Substitutions in an antibody Fv against a bacterial NUDIX domain-containing protein

Target, a bacterial NUDIX domain-containing protein: MFKLGAFAIIFDEHGSVLLCHRRDFDAWNLPGGGIENGELPTEAVIREVKEETGLEVDVERLVGVYGKTDKDQLVFSFICCPIGGILSATDESSECQYFSIEEIPINTISIHVERIHDALKSTTQPIFRRQG

Starting Fv, numbered sequentially along each chain: VH: EVQLVQSGAEVKKPGSSVKVSCKASGGTFSSSAISWVRQAPGQGLEWMGVIFPVIKRTNYAQKFQGRVTITADESTSTAYMELSSLRSEDTAVYYCARIGADTVAIDSWGQGTLVTVSS VL: NFMLTQPHSVSESPGKTVTISCTRSSGSIGKSDVQWYQQRPGSAPTTVIYENNKRLSGVPDRFSGSIDSSSNSASLTISGLKTEDEADYYCQSYDSSLNRLVFGGGTKLTVL

In silico complex, binder last:
Amino acid sequence: MFKLGAFAIIFDEHGSVLLCHRRDFDAWNLPGGGIENGELPTEAVIREVKEETGLEVDVERLVGVYGKTDKDQLVFSFICCPIGGILSATDESSECQYFSIEEIPINTISIHVERIHDALKSTTQPIFRRQG
Amino acid sequence: EVQLVQSGAEVKKPGSSVKVSCKASGGTFSSSAISWVRQAPGQGLEWMGVIFPVIKRTNYAQKFQGRVTITADESTSTAYMELSSLRSEDTAVYYCARIGADTVAIDSWGQGTLVTVSS
Amino acid sequence: NFMLTQPHSVSESPGKTVTISCTRSSGSIGKSDVQWYQQRPGSAPTTVIYENNKRLSGVPDRFSGSIDSSSNSASLTISGLKTEDEADYYCQSYDSSLNRLVFGGGTKLTVL
């Protein structure tokens, strides 16, 4: 049975990308998470962004659908644009920050960096890729 | 289903070194972090350190700093943990554990490698 | 710079509910996510709960996780207890000040 995930790529007006520090070890990743029963991937990414960052977003486009070489998982990655909310940093939420592409922390999850670069390509068609 | 497959049990003399391997069967782990955790007989789980295989960045628990070396070979999807200057209290089962990229926390555990340090 | 304290053992009868506590010694329990692992004798650990209260795929819904800021603790609750649930259970969190994983001391669950 495939496990489904949805992750957001959010740029600010300077082209910096939003990353969140993981709450389980010393790494950065894109905001996102598992798709729950009855959710569309777009609904899941909106929910996860709100929960983790405090931002309210619309989905702008599908960047790609990513499979794994080593497990049954599909991940949907979307460019999202903020429409409300304020980045929050509390004991109960993720620490999230915009980074310029050149300053993405070296301890960022590498397959998420690949998805950011996929998002920066000048194309409107979604990418279907196996990562692993 | 991907499995983390570890090298077999070892018996070592005090003062020597051991190197345990951990291979991702049926895939890779280069996009994830690999953590090493040990368990002495009758004791709990003890974190030793982690590697990010792509960038080769490591972080070791203070207790093992200077004695542990964690490495990875992306081309073979294999991580290694080497512990030097072995003592009898290093007798334990050593586990590798994969920290998920799109999931949080450890999503896979190796079967464990018993290392016995005895005269 | 914190410890996670678990009871050494708990026991309960089949069909009943058991709760295993995991108390953080300093800083807020909500600062980092709490994971729970099950380890049967002679086996590697397996993940049961991640992100405080989410079950890993294949884990029965009678397993649940929670955190409580007032007692600065996490809990694993197993309802409808079965003899197959007899195992050691470990909580785990992340220490951002030292960039390390922290495991609780483990709890042996006996099903009588």

All structures were computed, and every statement about binding was a prediction drawn from them rather than a measurement.

1. With aspartate in place of light-chain Lys31, binding to the target was predicted to be maintained. This CDR-L1 lysine had only grazed target Arg23 and Asp91, and aspartate kept just the faint contact with Arg23. Neither side chain formed a salt bridge, which probably explained why reversing the charge mattered so little. The starting Fv remained the template.

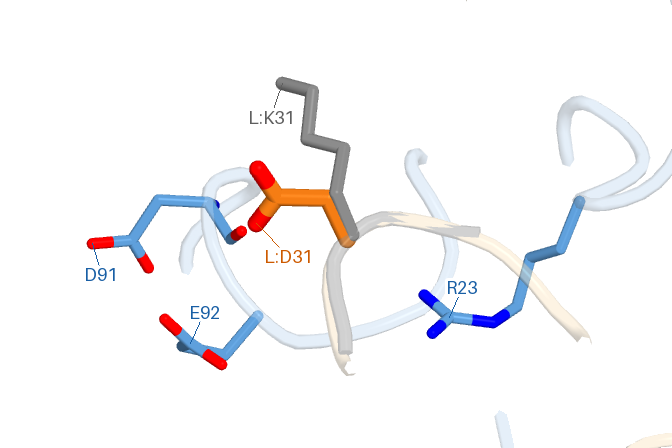
Aspartate (orange) in place of light-chain Lys31 (gray), with target Arg23, Asp91 and Glu92 (blue). Each close-up shows one of several predicted models, with close polar atoms joined by dashes; only those that persist from model to model count as bonds in the text.

2. When serine was put in place of light-chain Lys31, recognition of the target was expected to continue unaltered. Like lysine, serine lay at the fringe of target Arg23 and Asp91. Elsewhere, heavy-chain Val50 came to rest against target Phe25, while target Asp26 lost its salt bridge to heavy-chain Arg57 and its backbone hydrogen bond to light-chain Tyr94. These changes may have been minor or may have offset one another. The substitution was not kept.

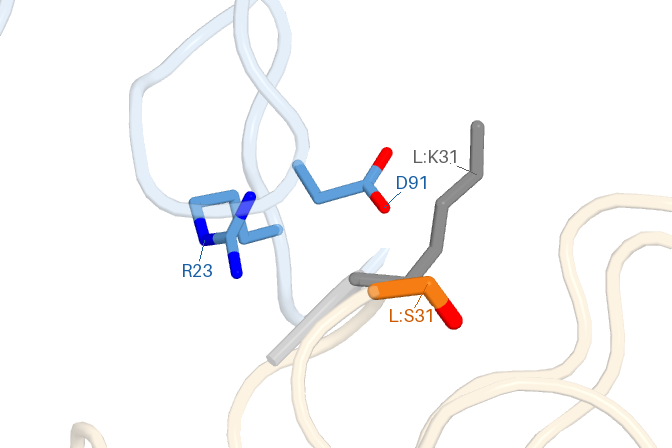
Serine in place of light-chain Lys31, with target Arg23 and Asp91.

3. The mutant with aspartate in place of light-chain Asn52 kept the predicted binding strength of the template. Neither residue made a lasting contact with the target from this CDR-L2 position, so the added negative charge apparently had no partner to attract or repel. The template was unchanged.

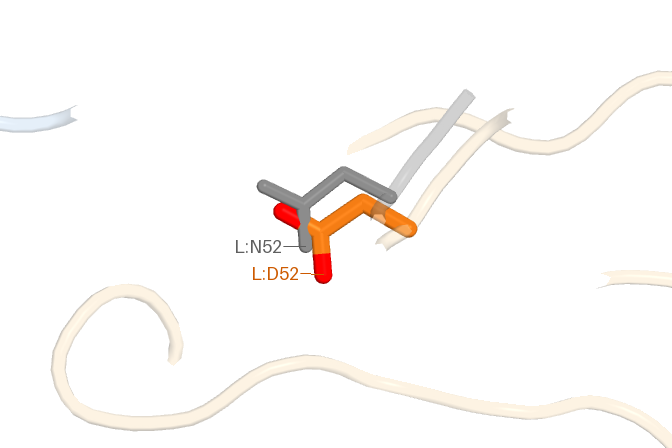
Aspartate in place of light-chain Asn52, with no target residue near enough to be drawn.

4. With tryptophan in place of light-chain Leu101, computed binding was enhanced. The CDR-L3 leucine had only brushed target Asp24, whereas the larger indole reached both Asp24 and Phe25, though still lightly. Farther away, light-chain Lys54 gained a salt bridge with target Glu48 and light-chain Ser57 settled against target Lys3, while the backbone of heavy-chain Ala105 lost its hydrogen bond to target Asp24. Tryptophan may have filled the space beside this target loop more fully, but its slight direct contacts did not establish the cause. This mutant became the template.

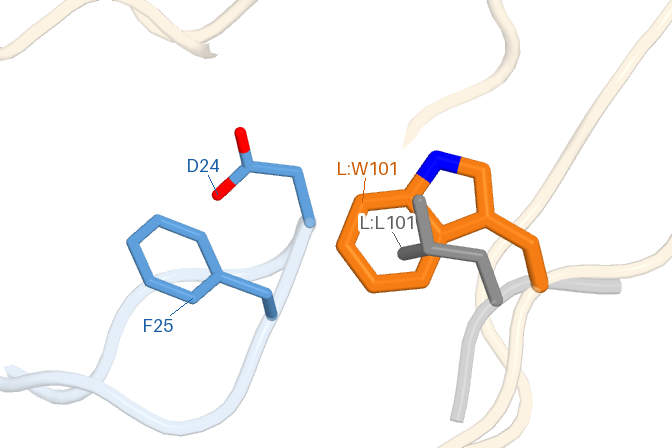
Tryptophan in place of light-chain Leu101, with target Asp24 and Phe25.

5. When asparagine was put in place of heavy-chain Ile99, recognition was predicted to deteriorate. The CDR-H3 isoleucine had lain against the ring of target Phe25. Asparagine still met that ring and added a hydrogen bond to target Asp24. An amide is costly to remove from water, and the new bond probably did not make up for replacing a hydrocarbon surface beside the phenylalanine. The template retained isoleucine.

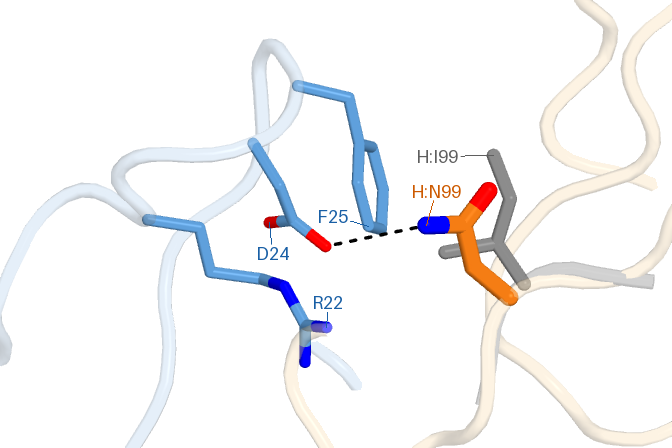
Asparagine in place of heavy-chain Ile99, with target Arg22, Asp24 and Phe25.

6. The mutant with proline in place of heavy-chain Val104 gained predicted binding strength over the template. Valine, in CDR-H3, had packed against target Arg22 and Asp24, both of which proline only skimmed. The salt bridge from light-chain Lys54 to target Glu48 was also lost, as was the hydrogen bond from light-chain Tyr94 to the backbone of target Asp26. The contacts therefore did not explain the gain. Because its ring restricts the backbone, proline may have held CDR-H3 in a shape suited to the target. This mutant, which also carried light-chain Trp101, became the template.

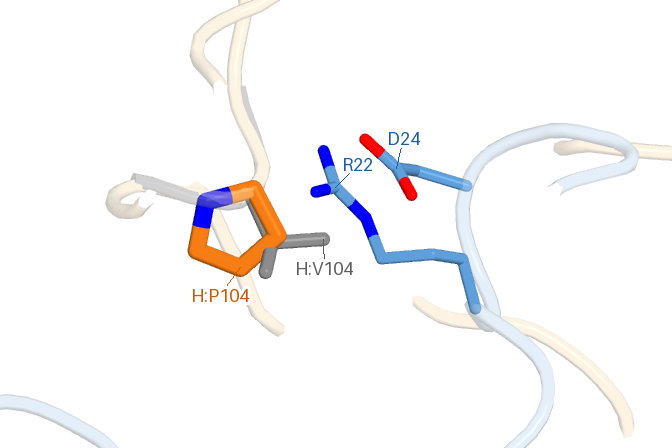
Proline in place of heavy-chain Val104, with target Arg22 and Asp24.

7. With alanine in place of light-chain Gly30, modelled binding was maintained. Both residues formed a hydrogen bond to target Arg23 through the CDR-L1 backbone. Such a bond needs no side chain, and the added methyl group seemed to be accommodated without contributing. The substitution was not carried forward.

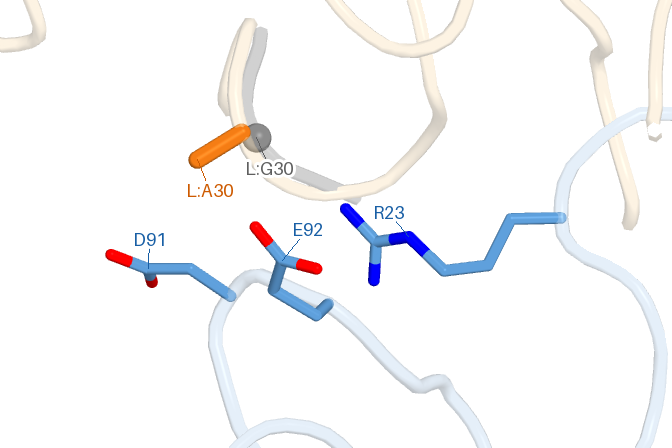
Alanine in place of light-chain Gly30, with target Arg23, Asp91 and Glu92.

8. When glutamine was put in place of heavy-chain Arg57, recognition was expected to continue much as before. The CDR-H2 arginine had formed a salt bridge with target Asp26 and rested against target Asn107. Neutral glutamine gave up the bridge and made only glancing contact with target Ile106 and Asn107. The ion pair was apparently worth little, as is common when water competes for both charges. The template kept arginine.

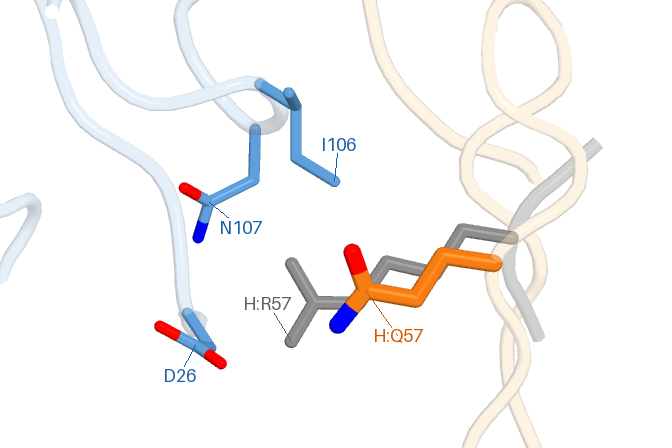
Glutamine in place of heavy-chain Arg57, with target Asp26, Ile106 and Asn107.

9. The mutant with histidine in place of light-chain Asn99 roughly matched the template in computed binding strength. Both CDR-L3 side chains lay against target Asp26, and light-chain Tyr94 regained its hydrogen bond to the backbone of that aspartate. The imidazole appeared to be an adequate polar replacement for the amide but offered no advantage, and it was not adopted.

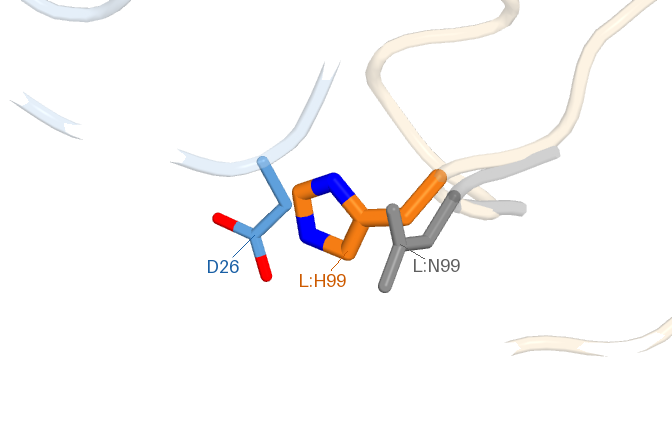
Histidine in place of light-chain Asn99, with target Asp26.

10. With glycine in place of heavy-chain Ser30, predicted binding was preserved. The CDR-H1 serine had been in marginal contact with target Asp70, Ile111 and Gly132, and only the last of these contacts survived. Such weak contacts presumably contributed too little for removal of the side chain to matter. The template stayed as it was.

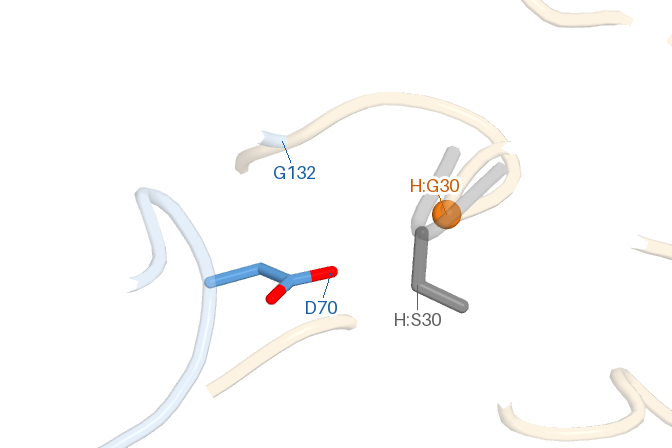
Glycine in place of heavy-chain Ser30, with target Asp70 and Gly132.

11. When threonine was put in place of heavy-chain Pro104, modelled recognition deteriorated. Threonine packed against target Arg22, whereas proline had only lightly touched Arg22 and Asp24, and light-chain Tyr94 recovered its hydrogen bond to the backbone of target Asp26. Like the similarly branched valine, threonine thus made closer contact than proline yet fared worse. This supported the inference that loop conformation counted for more than direct contact here. Proline was retained.

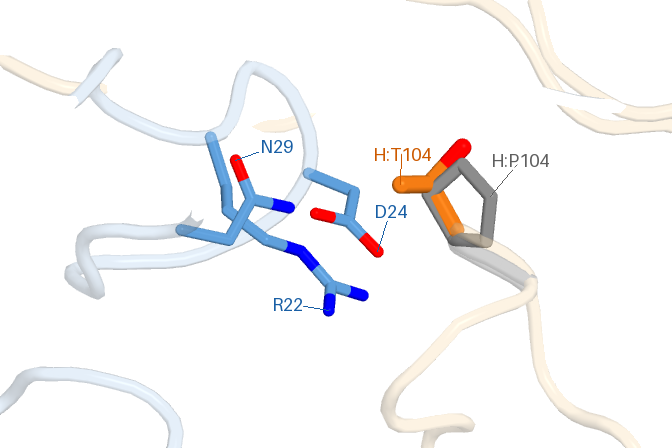
Threonine in place of heavy-chain Pro104, with target Arg22, Asp24 and Asn29.

12. The mutant with lysine in place of heavy-chain Ile99 lost a great deal of predicted binding strength against the template. Lysine formed a salt bridge with target Asp24 but abandoned the packing against target Phe25, and the Fv shifted on the target. Heavy-chain Ala33, Phe52 and Ile55 lost their respective contacts with target Phe25, Asn107 and Ile106. Together with the asparagine mutant, this suggested that a nonpolar residue here helped seat the heavy chain, and that bonding to target Asp24 was no substitute. Isoleucine was retained.

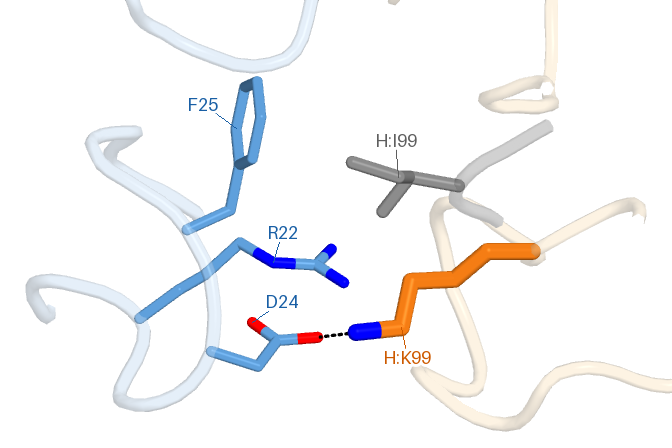
Lysine in place of heavy-chain Ile99, with target Arg22, Asp24 and Phe25.

13. With tyrosine in place of heavy-chain Pro104, computed binding was greatly reduced. Where proline had made little contact, tyrosine pressed against target Arg22 and Asn29 and formed a hydrogen bond with the latter. Light-chain Tyr94 also regained its bond to the backbone of target Asp26. However, heavy-chain Arg57 lost its salt bridge with target Asp26 and its packing against target Asn107, and the backbones of light-chain Asp33 and target Arg23 were no longer hydrogen-bonded. The bulky ring probably disturbed the surrounding fit, in addition to removing the restraint imposed by proline. The substitution was discarded.

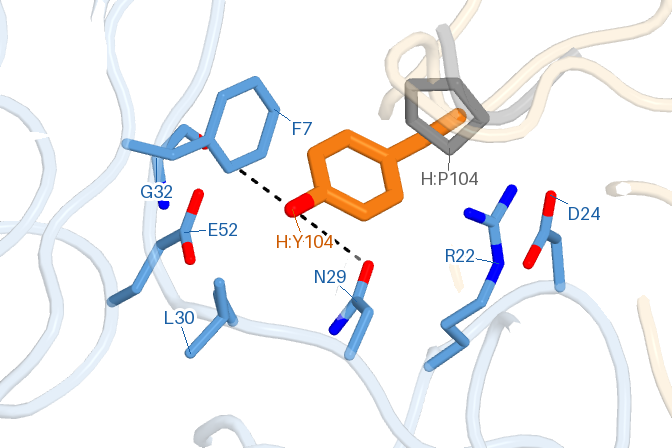
Tyrosine in place of heavy-chain Pro104, with target residues including Phe7, Arg22, Asp24 and Asn29.

14. When alanine was put in place of heavy-chain Arg57, recognition was predicted to continue essentially unaltered. Alanine made no persistent target contact, forfeiting both the salt bridge with Asp26 and the packing against Asn107. As with glutamine, the result implied that the arginine was dispensable, and it made loss of these contacts an unlikely sole cause of the preceding mutant's decline. The template was unchanged.

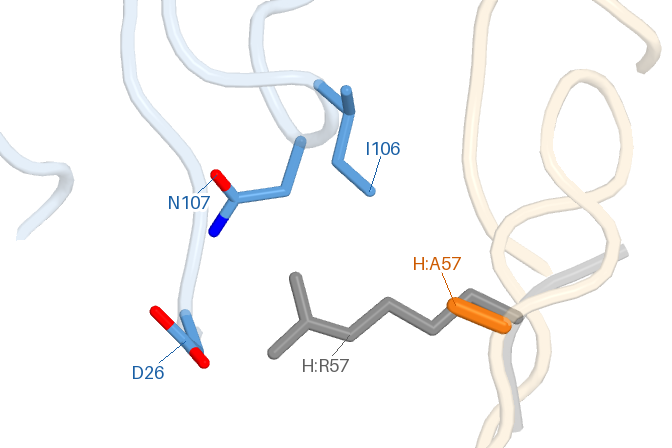
Alanine in place of heavy-chain Arg57, with target Asp26, Ile106 and Asn107.

15. The mutant with phenylalanine in place of light-chain Tyr94 kept the modelled binding strength of the template. The CDR-L3 tyrosine had lain along target Arg23, Asp24, Phe25 and Asp26. Phenylalanine preserved this packing except at Arg23, and heavy-chain Pro104 came into firmer contact with target Arg22. The aromatic ring therefore seemed sufficient without the hydroxyl group. The substitution was not kept.

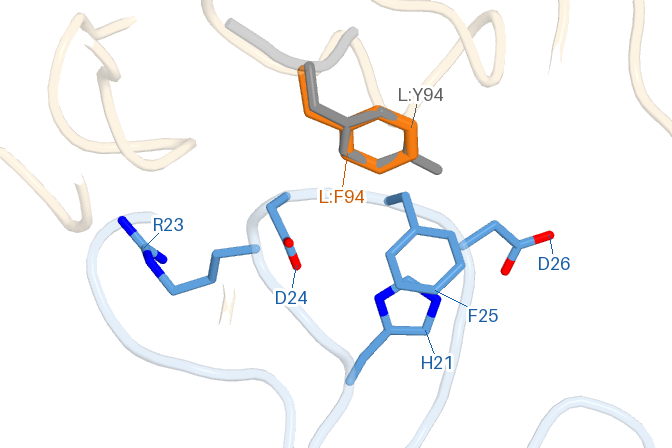
Phenylalanine in place of light-chain Tyr94, with target His21, Arg23, Asp24, Phe25 and Asp26.

The best design overall was mutant 6, with tryptophan in place of light-chain Leu101 and proline in place of heavy-chain Val104. It was predicted to bind far better than the starting Fv, and its interface was modelled with confidence.

Final Fv: VH: EVQLVQSGAEVKKPGSSVKVSCKASGGTFSSSAISWVRQAPGQGLEWMGVIFPVIKRTNYAQKFQGRVTITADESTSTAYMELSSLRSEDTAVYYCARIGADTPAIDSWGQGTLVTVSS VL: NFMLTQPHSVSESPGKTVTISCTRSSGSIGKSDVQWYQQRPGSAPTTVIYENNKRLSGVPDRFSGSIDSSSNSASLTISGLKTEDEADYYCQSYDSSLNRWVFGGGTKLTVL

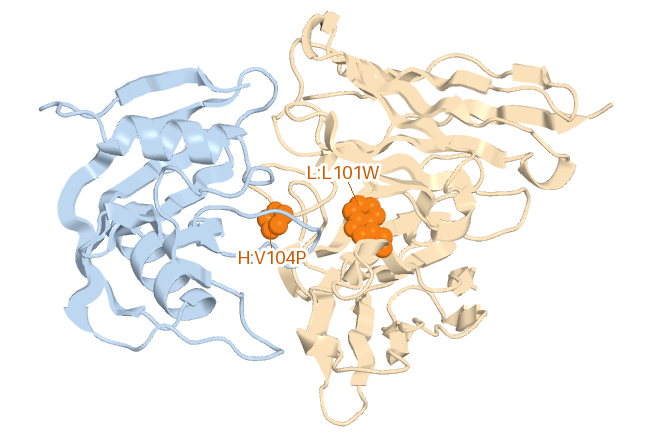
The final complex, with the target in pale blue, the Fv in pale orange, and the side chains of light-chain Trp101 and heavy-chain Pro104 as orange spheres.

The predictions favored a binder that enclosed the target loop from Arg22 to Asp26 and offered nonpolar surfaces to its Phe25. Heavy-chain Ala33, Phe52 and Ile99 supplied those surfaces, with isoleucine preferred to either polar replacement at position 99. Proline was favored at heavy-chain position 104, probably for loop shape. Tryptophan was favored at light-chain position 101, where in the final model it formed a hydrogen bond to the backbone of target Asp24. Either tyrosine or phenylalanine served at light-chain position 94.

Charged residues made up much of the remaining interface, although none of the following was tested by substitution. Heavy-chain Asp102 paired with target Lys68 and Arg115 and formed a hydrogen bond to target His112. Heavy-chain Arg98 and Asp107 paired with target Asp70 and Lys71, respectively, and light-chain Asp33 with target Arg23.

Heavy-chain positions 30 and 57 and light-chain positions 30, 31, 52 and 99 tolerated the substitutions tried, without predicted gain. The predictions argued against a polar or charged residue at heavy-chain position 99 and against replacing heavy-chain Pro104, especially with a bulky aromatic residue, even when the substitution added a hydrogen bond or salt bridge.